Client: The target is a DUF192 domain-containing protein from Chloroflexota.

Target sequence: MFKHGMKDHSVTIRNLSNPAIAPIRGKWCQSFLARLRGFTFRSQLKPEEGLVLVESRDSRIETSIHMLFVWTDLAVAWVNSQNQVVDTVLAKAWRPFYGPIKPARYVIEYHPARYGELQIGDQIAFDHD

Starting minibinder sequence: LFKELTEEELENMSDEELEEHVEEYIDLVKEELEKEKKADDDDDDDDDDDEEYEKILAYMERKIKLLLILIIKIR

Predicted structure:
Amino acid sequence: MFKHGMKDHSVTIRNLSNPAIAPIRGKWCQSFLARLRGFTFRSQLKPEEGLVLVESRDSRIETSIHMLFVWTDLAVAWVNSQNQVVDTVLAKAWRPFYGPIKPARYVIEYHPARYGELQIGDQIAFDHD
Amino acid sequence: LFKELTEEELENMSDEELEEHVEEYIDLVKEELEKEKKADDDDDDDDDDDEEYEKILAYMERKIKLLLILIIKIR
């Protein structure tokens, strides 16, 4: 039985539309503080590293991001409640704002060198432990 | 344009200097949202778009200010 305390837990992110890409290993950031923290104060990521900012429903408002106090670029994919990528960007360190062109529930942030591995229309799977 | 802080610069800033720096960042968020608003402003749902961008700005400003408070508190 999984405990409720699994809000902020490890997740494996897979691209079902392109299974040949390596999975992203990251944190399922569901609590407000985890989402607020994100990758702040990070200057680099491990190649496989990422995180998922998790909202309660599809929204353009709640899945908009800033890069204040983020010292690395981040590859970003916005994913809706049907687990489809709706927008992507290479978010530049310290840039003031990035938001999805369509409502999303999840924001995947991952290694900037992997930008392009999650493309609009791709189907995503989140494997929780 | 916007001055990115090193970790050392951040730790040596007064609370007032950090607040000013973050206010400059919020001004850039406002500017970027205005650019996004202009790019979308071309159909019969203009009023809905304006309200959505105001909500995005309010949400972002709230998150940024809470992050500022957290940083001041822990340093």

Consultant: Every structure here is computed, and every statement about binding comes from a prediction of the interface, not from a measurement.

Client: What happens with E to A at position 4 and K to A at position 63?

Consultant: Predicted binding is weaker, so the parent sequence stays. In the parent, the binder's E4 rests against the target's W94, and its K63 hydrogen-bonds to the backbone of the target's S64. Alanine cannot supply that side-chain bond, which may matter, but the variant has no reliable modelled placement, so neither edit can be singled out.

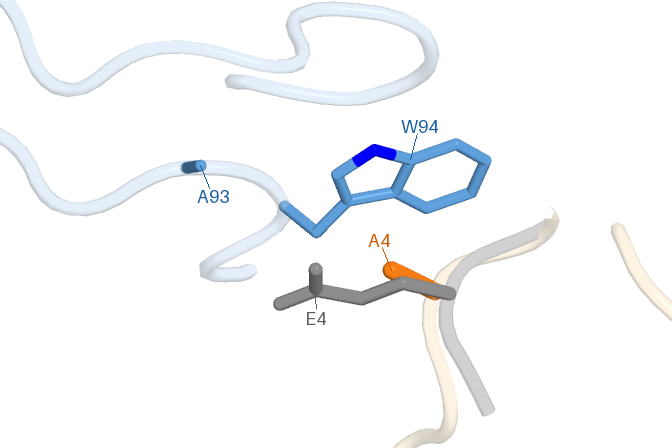
E to A at position 4 near the target's A93 and W94, with the old side chain gray, the new one orange and target residues blue. Each close-up shows one of several predicted models, with close polar atoms joined by dashes; the discussion ignores those that don't recur across predictions.

Client: How about E to P at positions 4 and 7, with E to R at position 36?

Consultant: Predicted binding is much stronger, and this becomes the parent sequence. Binder P4 keeps the contact with the target's W94, while P7 settles against the target's W71, which glutamate only grazes. R36, in the second helix, still lies against the target's F97. The binder's H21 and Y25 also gain contact with W94. Proline rings suit aromatic faces and may stiffen the binder's opening stretch, though the edits share the credit.

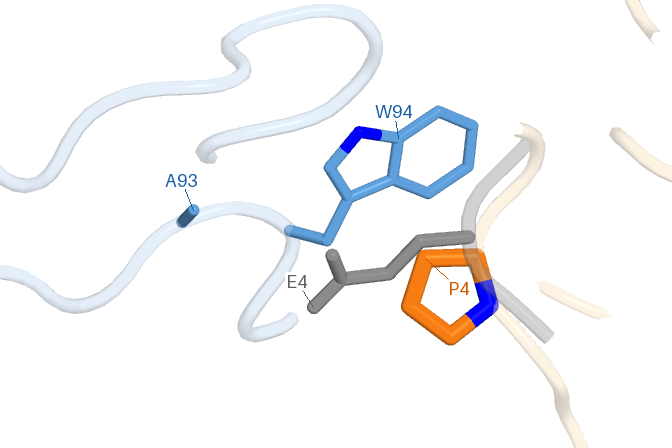
E to P at position 4, beside the target's A93 and W94.

Client: And F to L at position 2, L to M at position 28 and L to F at position 33?

Consultant: That variant has much weaker predicted binding and is dropped. The binder's L2 loses the hold that phenylalanine has on the target's W94. M28 and F33 still meet the target's P96 and F97, respectively, but binder Y25 slips off the target's H66 and R95. New hydrogen bonds to the target's backbone apparently fail to make up for the disturbed packing.

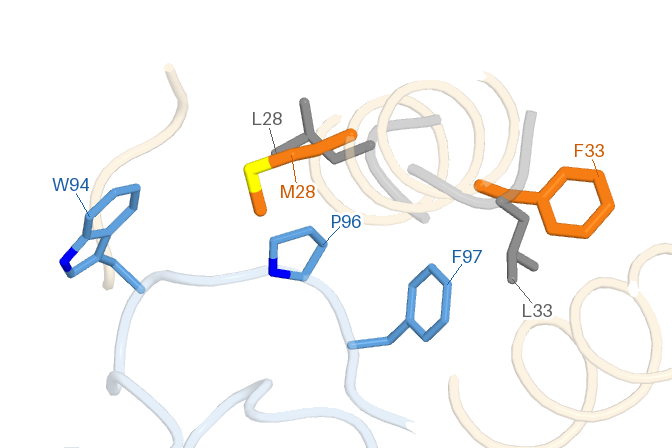
L to M at position 28 and L to F at position 33, with the target's W94, P96 and F97.

Client: What about L to E at position 66 and I to A at position 71?

Consultant: Predicted binding is stronger, and both third-helix edits carry forward. Binder E66 keeps leucine's contact with the target's F32 and adds the target's L36, presumably through its carbon stem. A71 still touches the target's F41 and F69, and binder I74 now reaches F41 too. The smaller alanine may let the helix sit closer.

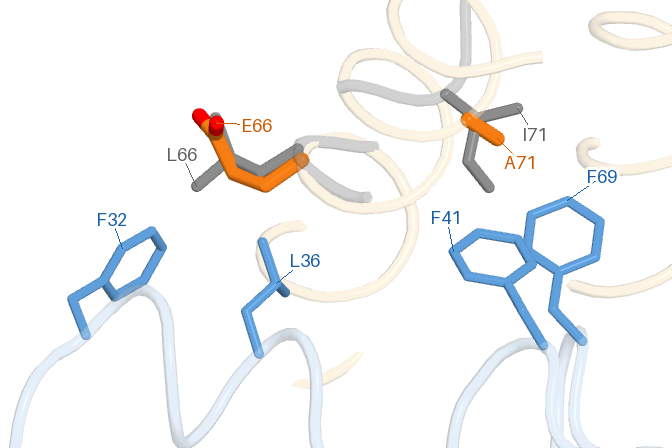
I to A at position 71 and L to E at position 66, with the target's F32, L36, F41 and F69.

Client: Suppose we change E to Q at position 32 and Y to K at position 53?

Consultant: The prediction is weaker binding, so the parent sequence stands. Binder Q32 keeps the contact with the target's F97, hydrogen-bonds to its backbone and reaches the neighboring P96. K53 gives up tyrosine's faint touch on the target's R60. Farther away, the binder's L5 and H21 leave the target's W94, which may outweigh the local gains.

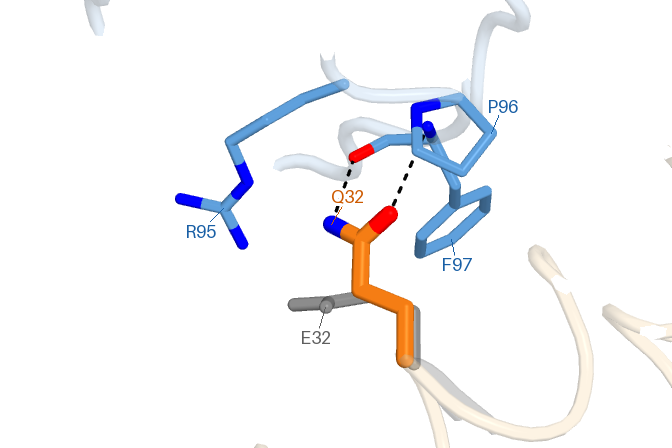
E to Q at position 32, near the target's R95, P96 and F97.

Client: What comes of R to E at position 36, I to A at position 64 and L to N at position 67?

Consultant: Much weaker predicted binding, and none is kept. In the parent, binder R36 meets the target's F97, I64 covers the target's H66 and L68, and L67 fits among the target's L36, T40, L68 and F69. Shrinking one hydrophobic side chain and making its neighbor polar plausibly undermines this patch, but the variant's placement is too uncertain to show new contacts.

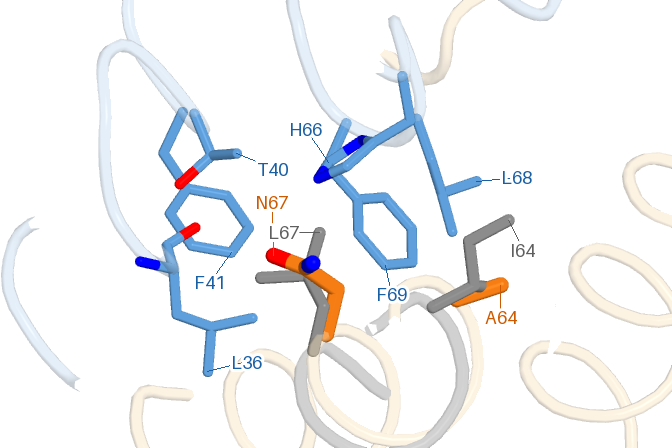
L to N at position 67 and I to A at position 64, with the target's L36, T40, H66, L68 and F69.

Client: How do Y to W at position 25, K to M at position 63 and E to L at position 66 fare?

Consultant: Binding is predicted to be much weaker, so they are set aside. The binder's Y25 hydrogen-bonds to the target backbone at M67, L68 and R95; tryptophan fills much the same site without those bonds. Binder M63 touches the target's F32 and L36 but loses the bond to the target's S64, while L66 keeps glutamate's partners. Added hydrophobic contact seems a poor trade for these hydrogen bonds.

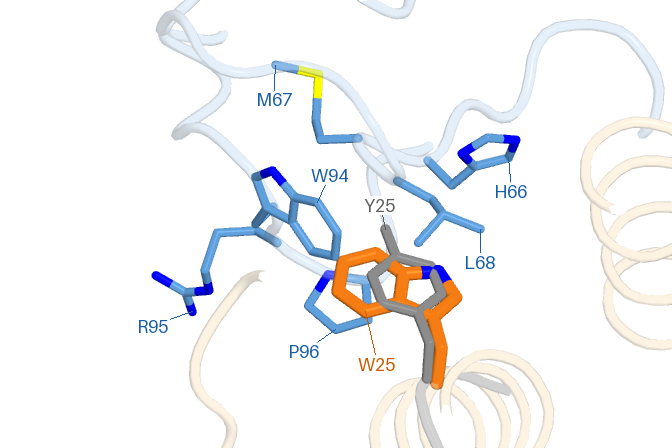
Y to W at position 25, among the target's H66, M67, L68, W94, R95 and P96.

Client: Take P to E at position 7, R to E at position 36 and R to Q at position 75.

Consultant: Predicted binding is much weaker, leaving the parent sequence unchanged. Binder E7 and E36 still touch the target's W71 and F97, respectively, and position 75 has no lasting contact either way. Binder A71 loses the target's F41, but the contacts explain little. Each edit makes the binder more negative, and two undo earlier edits, so charge or proline's rigidity may matter.

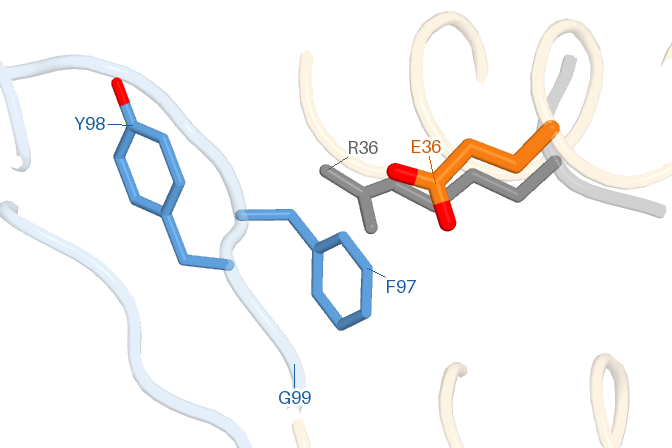
R to E at position 36, beside the target's F97, Y98 and G99.

Client: What of Y to F at position 25, L to F at position 33 and Y to L at position 59?

Consultant: This variant is left behind, with much weaker predicted binding. Binder F25 retains most of tyrosine's packing but, lacking the hydroxyl, none of its hydrogen bonds. Binder F33 adds the target's I61 to its F97 contact, while L59 loses tyrosine's contacts with the target's I61 and E62. Both replacements of Y25 point to its hydrogen bonding, although neither comes alone.

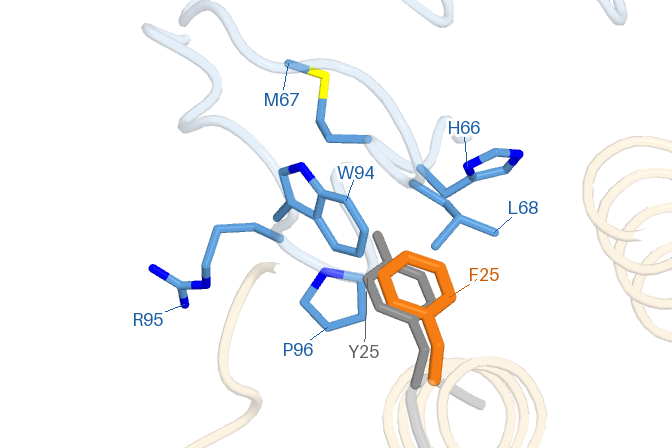
Y to F at position 25, with the target's H66, M67, L68, W94, R95 and P96.

Client: And K to E at position 55, I to V at position 64 and L to Q at position 67?

Consultant: Predicted binding is about the same, and the parent sequence is retained. Binder E55 touches the target's I61 as lysine does. The shorter V64 keeps the target's H66 but loses its L68. Binder Q67 gives up the target's T40, yet keeps leucine's other partners, adds H66 and hydrogen-bonds to the backbone of the target's L36. Gains and losses may cancel.

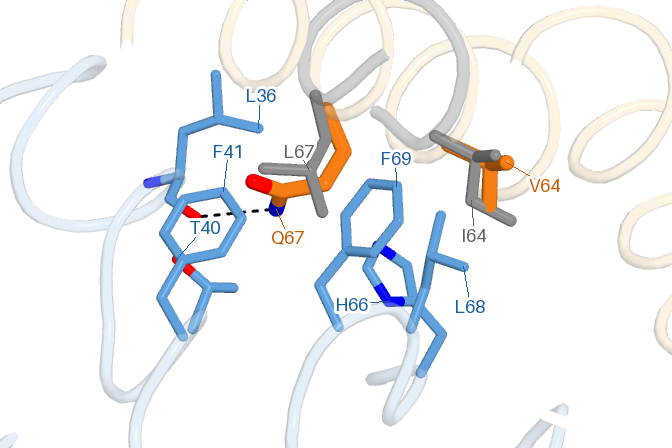
L to Q at position 67 and I to V at position 64, with the target's L36, T40, H66, L68 and F69.

Client: What follows from L to F at position 10, E to A at position 32 and E to L at position 52?

Consultant: Stronger predicted binding makes this the new parent sequence. Binder F10 meets the target's F41, F69 and W71, as leucine does, and its ring may fill that aromatic cluster better. A32 only brushes the target's P96 and F97. Binder L52 keeps contact with the target's R60 and I61 but forfeits the salt bridge to R60. Binder R36 gains a hydrogen bond to the target's G99 backbone, despite nearing the like-charged R60. No single edit can claim the gain.

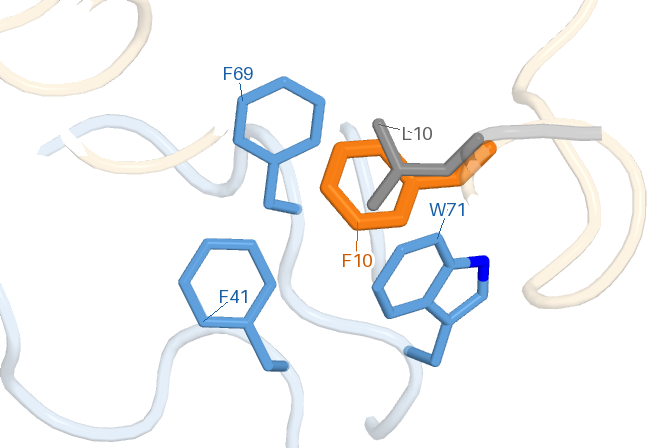
L to F at position 10, against the target's F41, F69 and W71.

Client: How about P to E at position 4, L to E at position 52 and I to F at position 64?

Consultant: Predicted binding comes out much weaker, so these go no further. Binder E4 still touches the target's W94, and E52 restores the salt bridge with the target's R60. Binder F64 keeps the target's H66 and L68, but binder Y25 loses H66, perhaps crowded by the new ring. The salt bridge does not rescue this combination.

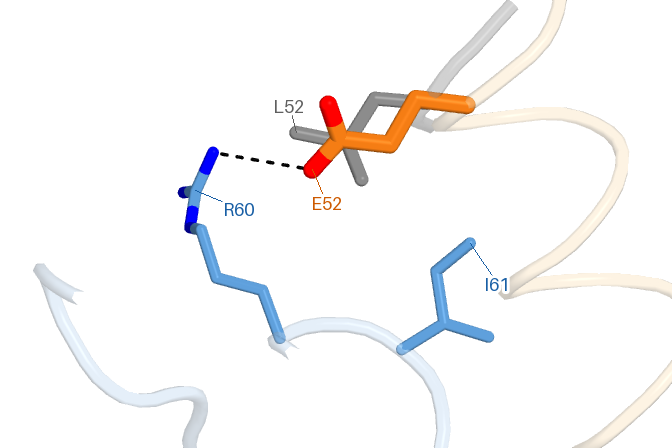
L to E at position 52, next to the target's R60 and I61.

Client: Consider L to I at position 28, Y to R at position 53 and L to W at position 67.

Consultant: Predicted binding is much weaker, and the parent sequence stays. There, binder L28 touches the target's P96, Y53 grazes the target's R60, and L67 sits among the target's L36, T40, L68 and F69. Tryptophan may be too large for that space, and arginine could repel R60, but no dependable modelled arrangement emerges to check either idea.

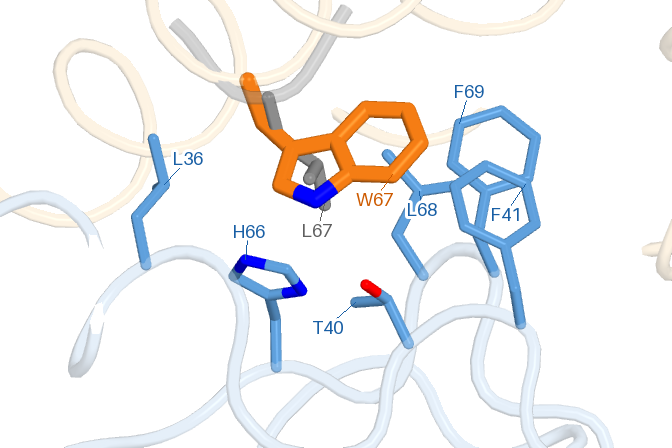
L to W at position 67, with the target's L36, T40, F41, H66, L68 and F69.

Client: What about I to L at position 56, A to L at position 71 and I to W at position 74?

Consultant: They give much weaker predicted binding and are discarded. Binder L56 keeps the target's I61 and F97, and L71 keeps the target's F41 and F69. However, binder W74 loses isoleucine's contact with F41, and binder F10 leaves the target's W71. Extra bulk at the helix's end may disrupt the fit against this aromatic cluster.

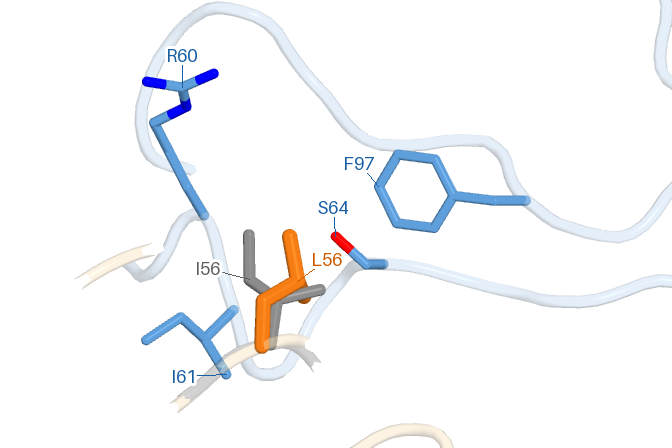
I to L at position 56, near the target's R60, I61, S64 and F97.

Client: And K to E at position 55 with I to V at position 64?

Consultant: Predicted binding is much weaker, so the pair is not adopted. Binder E55 still meets the target's I61, and V64 the target's H66 and L68, but the binder's F2, L5 and H21 all lose the target's W94. Local contacts do not explain that shift. These edits are neutral alongside Q67 in the earlier parent, so their effect appears to depend on context.

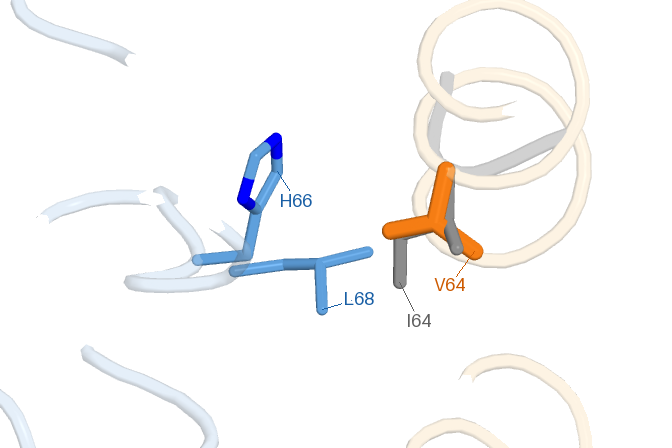
I to V at position 64, beside the target's H66 and L68.

Client: What happens with Y to Q at position 53, E to Y at position 66 and L to K at position 70?

Consultant: Binding is predicted to be weaker, and the parent sequence holds. Binder Y66 adds the target's L33 to glutamate's partners, F32 and L36. Binder Q53 loses a faint contact with the target's R60, and K70 skims the target's L36 instead of its L33 and R37. Lysine near R37 could be unfavorable, but these small shifts leave the cause unclear.

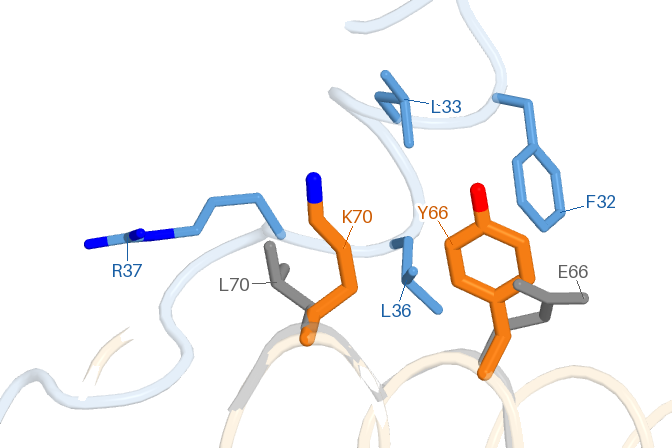
E to Y at position 66 and L to K at position 70, with the target's F32, L33, L36 and R37.

Client: Which design is best overall?

Consultant: The variant that introduces F10, A32 and L52, while inheriting P4, P7, R36, E66 and A71. Its predicted binding is much stronger than the starting design's, and its modelled interface is confident.

Final sequence: LFKPLTPEEFENMSDEELEEHVEEYIDLVKEALEKRKKADDDDDDDDDDDELYEKILAYMERKIKELLILAIKIR

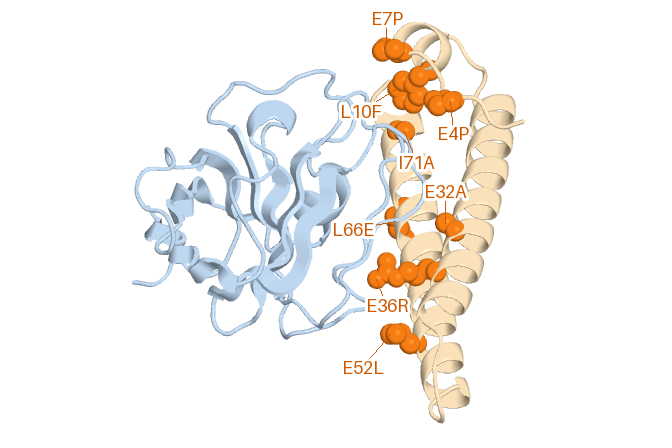
The final complex, with the target pale blue, the binder pale orange and side chains that differ from the start as orange spheres.

Client: So what does this target want from a binder?

Consultant: The predictions favor close packing on its aromatic residues, anchored by hydrogen bonds to its backbone. Binder F2, P4, L5 and H21 gather around the target's W94, while P7 and F10 cover its W71. The target's F41 and F69 suit an aromatic ring at binder position 10 and a small residue at 71, with I74 alongside. Binder L33, R36, I56 and M60 surround the target's F97.

The favored anchors are tyrosine at binder position 25 and lysine at 63, both bonding to the target's backbone. Medium-sized hydrophobic side chains suit binder positions 52, 64 and 67, although glutamine at 67 is tolerated in one combination, and glutamate suits 66.

The predictions disfavor variants that lose those anchors, loosen the packing around the target's W94, return glutamate to binder positions 4, 7 or 36, or add bulk at 64, 67, 71 or 74. Because the edits always come in groups, each single-position preference remains an inference.